A lysine on one of the target's helices stands out at this site, with a methionine and two phenylalanines of the starting binder gathered around it. The target is the SPOR domain of Bacillus subtilis beta-N-acetylglucosaminidase, and its partner is an 84-residue minibinder. Every verdict on binding rests on a predicted interface, so structures and outcomes alike are computed, not measured.

Target sequence: GAAQPYMNVMTSDIADETKVKALIQSLAKQTGIKSSYQPITHTVSVTTIQSGTIVGDSRAAQIKNAFQKESGLQASLKET

Starting binder: MSEEEIEKFALIIARILAALDGAEIIEPPRVAYSREDPDATTYGVNVKLRYPDGSTIDRDLELIFNKDGTADPDIDRRVEPPPQ

Predicted structure:
Amino acid sequence: GAAQPYMNVMTSDIADETKVKALIQSLAKQTGIKSSYQPITHTVSVTTIQSGTIVGDSRAAQIKNAFQKESGLQASLKET
Amino acid sequence: MSEEEIEKFALIIARILAALDGAEIIEPPRVAYSREDPDATTYGVNVKLRYPDGSTIDRDLELIFNKDGTADPDIDRRVEPPPQ
């Protein structure tokens, strides 16, 4: 916001599990990349659909990194 | 939820999408509509992006809040069918 640039505004508003699920649902709809949320650890797992031996899909990694940066939640990658 | 809260959520999504495409947010998210259904509330949010080719696009985002706290079935509870 204007007083605190890029303070994690969503961190104060996103503690609710329901809000986190709505966020990842919207991301999945917009990007095609699925995620899940573990409320005990407050971790979002971004799922790659690539079945290769190396997670080289830059889109899933970009989403994981951007999500963590913008939301303040912990995020990781998960292969299907 | 208030429109301000919804627009804050949508901004997170918009920043992610902009980063993926190299785009810039030139007008922040604004709620364009809301719809109350028996099992969910949906907010349609418009945001304006400028892309690297110089074009600007109004992008519509949908935020869906299921009343039972689940995510969309595609996210929470089903396996994808094999591709053909």

The binder meets the target with its first helix, its fourth strand and the loop that follows. Each variant is made from, and compared with, the template, meaning the best design so far.

The first swap, p.Glu62Asp, shortens a fourth-strand residue that forms a salt bridge with target Lys29 and a backbone hydrogen bond to Ser26. The predicted outcome is a loss of affinity. Aspartate keeps both interactions, so the local contacts do not explain the drop, though some packing disappears elsewhere, including that of binder Ile16 against target Leu27.

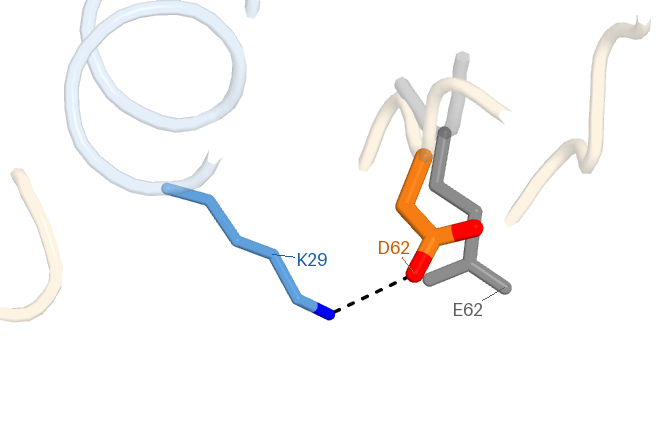
The p.Glu62Asp swap beside target Lys29, with the old side chain gray, the new one orange and the target blue. Throughout, dashed lines are the polar contacts of just the one model drawn; the description keeps to bonds found in a majority of the models.

On the first helix, p.Ile16Phe replaces a residue nestled against target Leu27, Ala66 and Phe67. The binder bearing it is predicted to underperform the template by a wide margin. No reliable bound arrangement emerges. Both side chains are hydrophobic, so the likely problem is shape: a rigid ring may need more room than this patch offers.

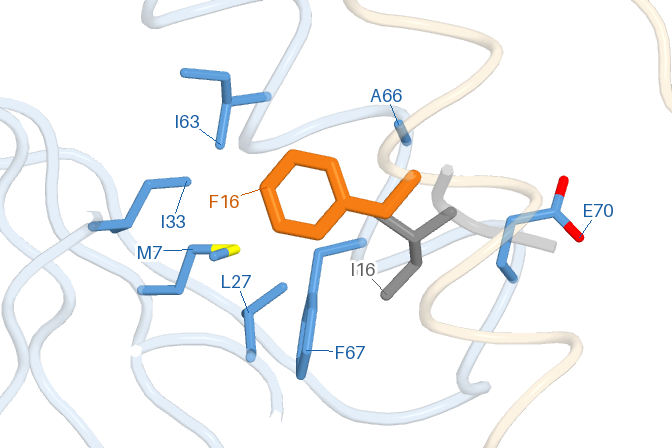
The p.Ile16Phe swap among target Leu27, Ile63, Ala66 and Phe67.

In p.Phe9Leu/p.Asp76Ser, the helix gives up a ring that lies against target Met10, Ile14 and Lys19, and the loop an aspartate that grazes target Lys21. Against the template, predicted binding is a tie. The binder shifts, with Leu9 meeting target Lys19 and Leu23 and Ser76 brushing target Ser35. The swaps could be individually neutral or could cancel out; the pair is not kept.

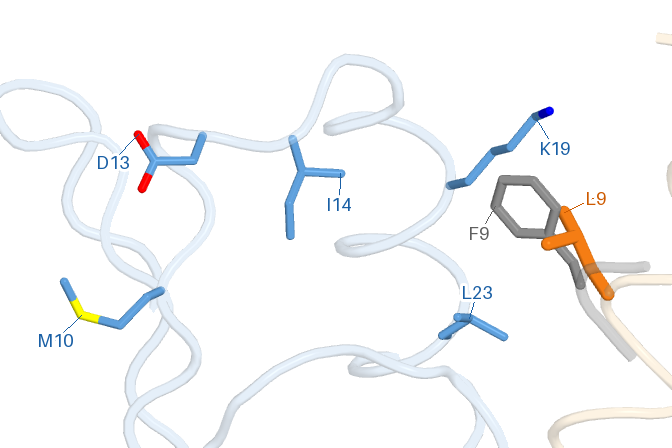
The p.Phe9Leu swap with target Met10, Ile14, Lys19 and Leu23.

The swap p.Ala71Val enlarges a loop residue resting on target Lys21. Computed affinity for the target is reduced. Valine reaches target Gln25 as well, but the binder moves and its Arg59 loses a hydrogen bond to target Gln30. Accommodating a branched side chain here may cost better contacts elsewhere.

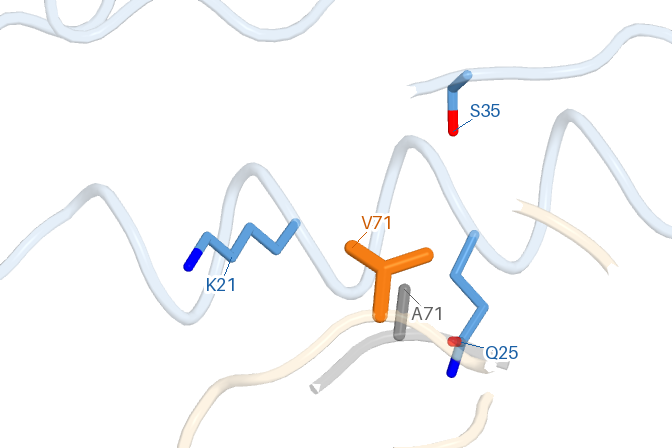
The p.Ala71Val swap near target Lys21, Gln25 and Ser35.

The variant p.Met1Trp/p.Lys8Leu changes the terminal methionine, which leans on target Lys19, and a helix lysine paired with target Asp13. The bottom line is much poorer predicted binding. The complex is too uncertain for its contacts to be read. Leucine cannot form the salt bridge and tryptophan adds considerable bulk, so either could be responsible.

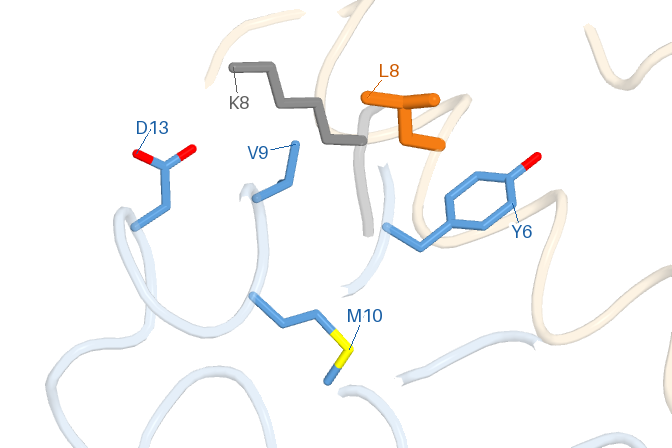
The p.Lys8Leu swap with target Tyr6, Val9, Met10 and Asp13.

Early in the helix, p.Glu5Met replaces a glutamate that only skims target Lys19. If this swap were made, binding would be expected to improve. Met5 lies against target Asp13, while binder Asp72 gives up a backbone hydrogen bond to target Gln25. A flexible, uncharged side chain plausibly adds packing and removes repulsion near the target's aspartate. This variant becomes the template.

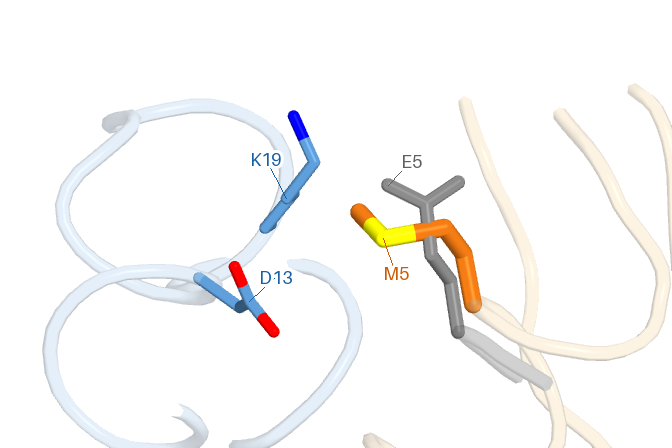
The p.Glu5Met swap near target Asp13 and Lys19.

Next, p.Phe9Glu/p.Gly69Thr alters the ring now touching target Asp13, Ile14, Lys19 and Leu23, along with a loop glycine at the edge of target Thr18. The prediction is a loss of affinity. Glu9 retains only target Lys19, Thr69 finds no lasting partner, and the shifted binder loses its salt bridges to target Asp13 and Glu70. A charge in a partly hydrophobic patch is a likely cause, although replacing glycine may also strain the loop.

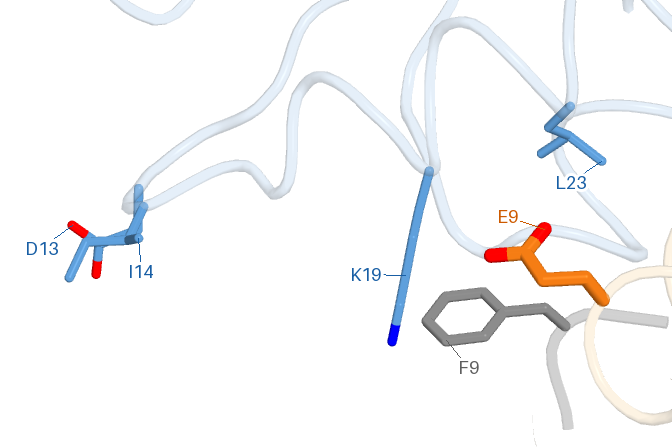
The p.Phe9Glu swap facing target Asp13, Ile14, Lys19 and Leu23.

Taken alone, p.Asp76Ser changes a loop residue that has no persistent contact with the target in this template. The binder bearing it falls far short of the template in the prediction, and cannot be placed with confidence. Interface contacts offer no explanation; the aspartate may help hold the binder's own loop in shape.

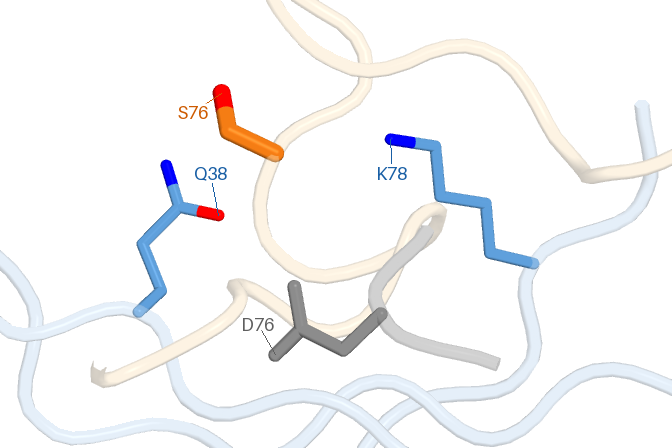
The p.Asp76Ser swap near target Gln38 and Lys78, with the old binder overlaid on the new pose.

The swap p.Glu62Asp returns, now alongside Met5, with the glutamate again engaging target Ser26 and Lys29. Variant versus template is a draw in modelled binding. Both interactions again survive, while contacts along the helix rearrange. The shorter acid appears able to reach the lysine but offers no advantage in either setting, so Glu62 stays.

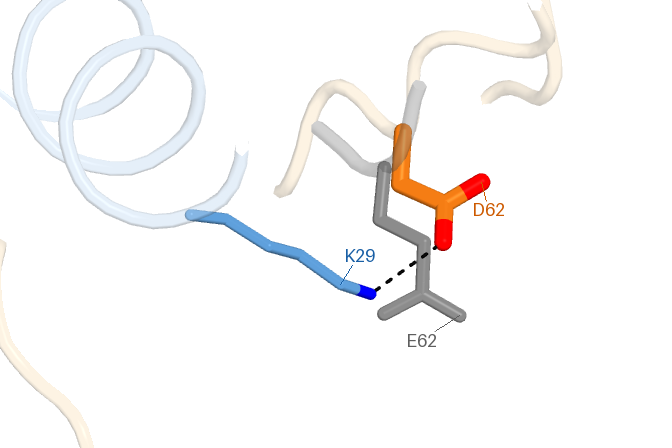
The p.Glu62Asp swap next to target Lys29.

With p.Phe9Leu by itself, the ring against target Asp13, Ile14, Lys19 and Leu23 gives way to a smaller aliphatic group. Predicted affinity for the target is greatly improved. Leucine keeps all but Asp13, and binder Met5, Leu11 and Ile12 gain target Lys19, Met7 and Ser71 respectively, although the salt bridge to target Glu70 goes. Leucine probably lets the helix seat better, and its earlier tie may reflect a penalty from Ser76. Leu9 joins Met5 in the template.

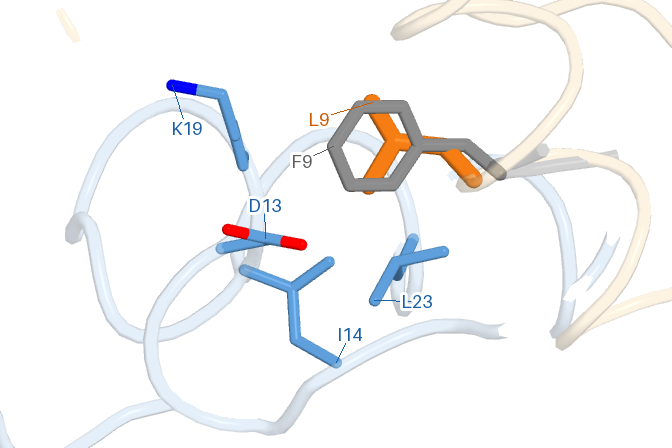
The p.Phe9Leu swap among target Asp13, Ile14, Lys19 and Leu23.

At the same position, p.Leu9Glu puts an acid where leucine touches target Ile14, Lys19 and Leu23. The computed verdict is much poorer binding. Only the lysine contact remains, the binder shifts, and its Met5 and Leu11 lose their new packing. This single swap supports the view that position 9 needs a hydrophobic side chain, even with a positive charge nearby.

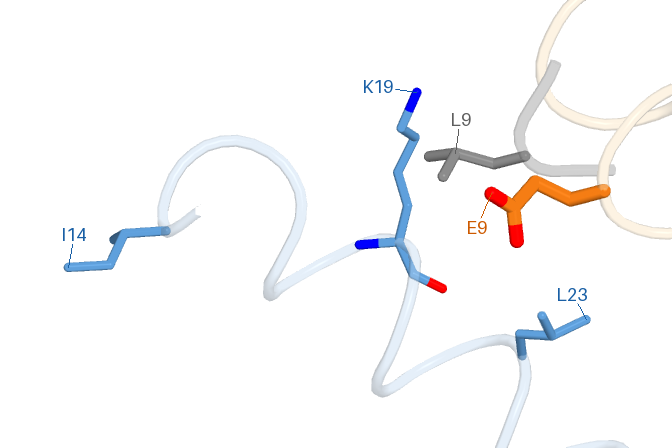
The p.Leu9Glu swap facing target Ile14, Lys19 and Leu23.

The pair p.Met5Gln/p.Leu61Asn introduces amides in place of the methionine on target Lys19 and a strand leucine on target Gln30. If these swaps were made, binding would be expected to suffer severely. No dependable model of the complex results. Both old residues probably cover the carbon stems of polar target side chains, a job amides do less well, but the two effects cannot be separated.

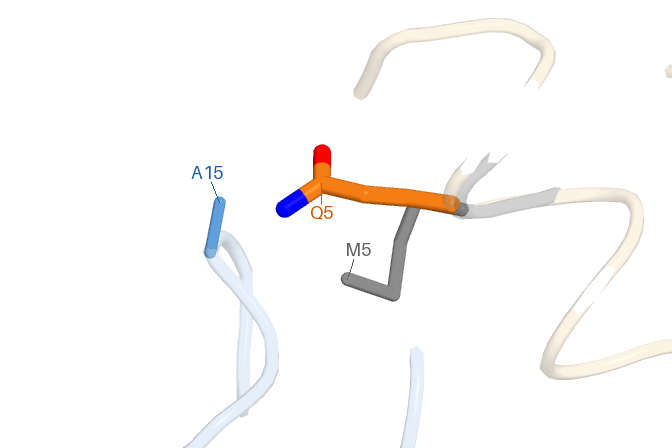
The p.Met5Gln swap near target Ala15, with the old binder overlaid on the new pose.

Back in the loop, p.Ala71Leu extends the small side chain beside target Lys21. The predicted outcome is a large loss of affinity. Leucine adds target Ile24, yet binder Asp60 and Leu61 both let go of target Gln30. As with valine, a side chain projecting farther from here seems to disturb the strand's hold on that glutamine.

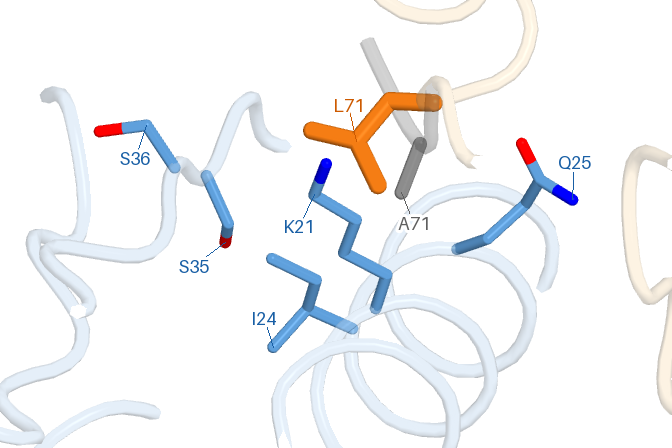
The p.Ala71Leu swap with target Lys21, Ile24 and Gln25.

The variant p.Ala71Pro/p.Arg78Glu changes the same alanine on target Lys21 and reverses the charge of a loop arginine with no stable target partner. The binder bearing both is predicted to outperform the template slightly. Pro71 makes no lasting contact, and Glu78 just reaches target Gln38. The binder repositions, however: its Asp72 forms a salt bridge with target Lys21, and its Asp74 a backbone-to-backbone hydrogen bond with target Tyr37. Proline may favor a useful loop shape, but neither swap is isolated. Both enter the template.

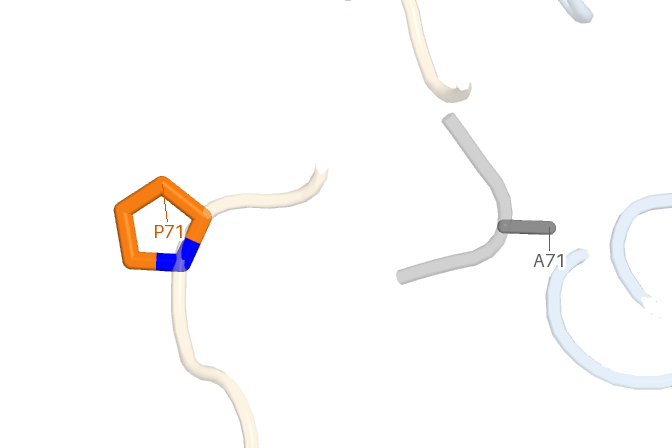
The p.Ala71Pro swap, with the old binder overlaid on the new pose and no target residue close enough to draw.

The swap p.Glu78Thr then removes the charge that skirts target Gln38. Against the template, computed binding comes out level. Threonine lightly touches target Gln38 and Ile40, and the tie suggests that the acid is dispensable. Whether the preceding gain comes from adding proline or removing arginine stays open. The template keeps Glu78.

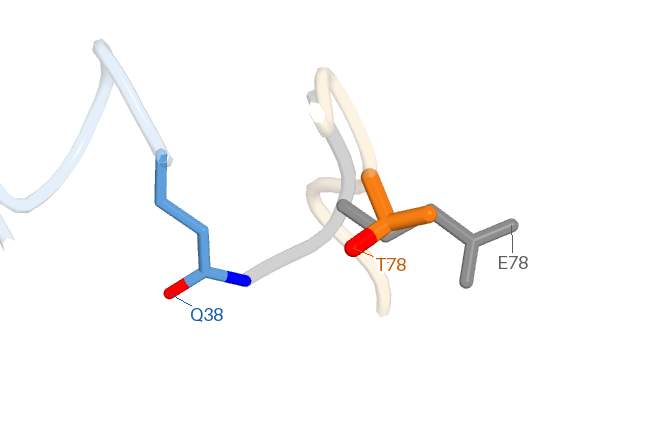
The p.Glu78Thr swap beside target Gln38.

In p.Met5Glu/p.Lys8Leu, the methionine on target Lys19 reverts to glutamate, and leucine replaces the lysine that touches target Val9 and pairs with Asp13. Modelled affinity is sharply reduced. Glu5 hardly reaches target Lys19, Leu8 turns to target Tyr6, and binder Leu9 and Ile12 both lose target Ile14. Adding an acid while removing a base probably makes this stretch a poor neighbor for target Asp13, though each swap's share is unknown.

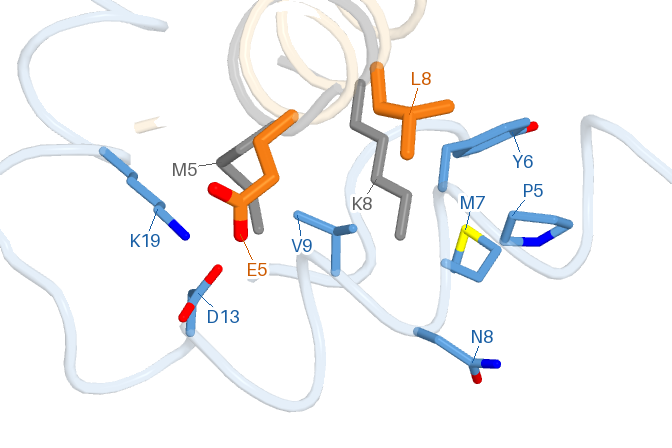
The p.Met5Glu/p.Lys8Leu swaps with target Tyr6, Val9, Asp13 and Lys19.

The pair p.Leu9Trp/p.Ile16Val enlarges the residue on target Ile14, Lys19 and Leu23 and trims the one on target Leu27, Ala66, Phe67 and Glu70. The bottom line is far poorer predicted binding, with no trustworthy placement of the binder. Tryptophan may crowd one patch while valine underfills the other, and either might be enough.

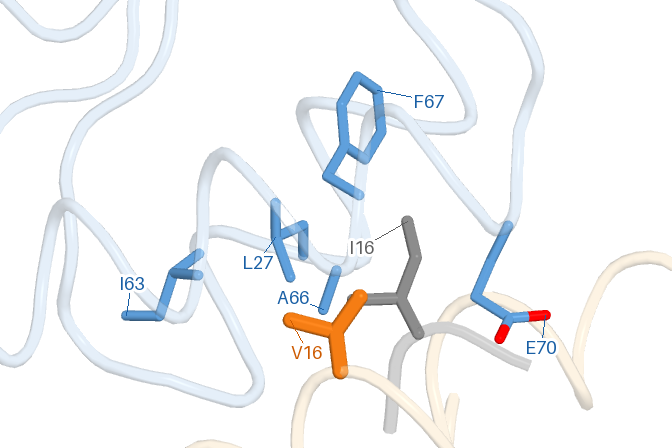
The p.Ile16Val swap among target Leu27, Ala66, Phe67 and Glu70.

The best design overall carries p.Glu5Met/p.Phe9Leu/p.Ala71Pro/p.Arg78Glu. It is predicted to bind far better than the start, and its interface is modelled with confidence.

Final binder: MSEEMIEKLALIIARILAALDGAEIIEPPRVAYSREDPDATTYGVNVKLRYPDGSTIDRDLELIFNKDGTPDPDIDREVEPPPQ

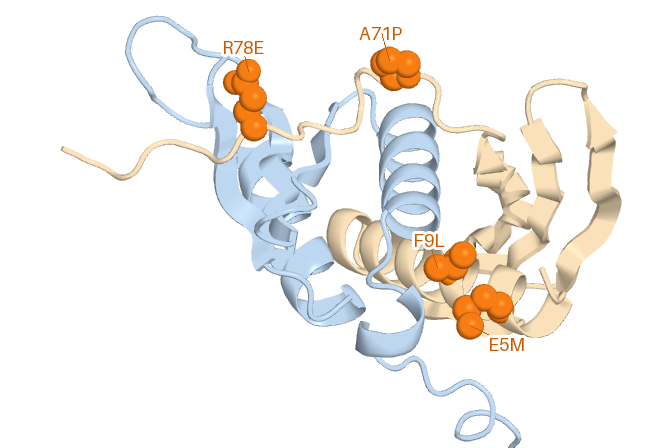
The final complex, with the target pale blue, the binder pale orange and the side chains that differ from the start as orange spheres.

The predictions favor a first helix with closely fitted aliphatic side chains: leucine at binder position 9 against target Ile14, Lys19 and Leu23, isoleucine at 16 against target Leu27, Ala66 and Phe67, and methionine at 5 against target Lys19. Binder Ile12, Ile13, Leu17 and Leu20 complete that face but are untested. Binder Lys8 and Glu62 supply opposite charges for target Asp13 and Lys29, while binder Arg59, Asp60 and Leu61 hold target Gln30.

In the loop, shape appears to count for more than added bulk. The favored version pairs Pro71 with glutamate or threonine at 78 and retains Asp76, whose backbone, like that of Asp74, bonds to target Tyr37 in the final model. The predictions argue against an acid at 5 or 9, an aromatic ring at 9 or 16, valine or leucine at 71, and serine at 76. Losing Lys8 or making Leu61 polar also looks unfavorable, though that evidence comes only from paired swaps.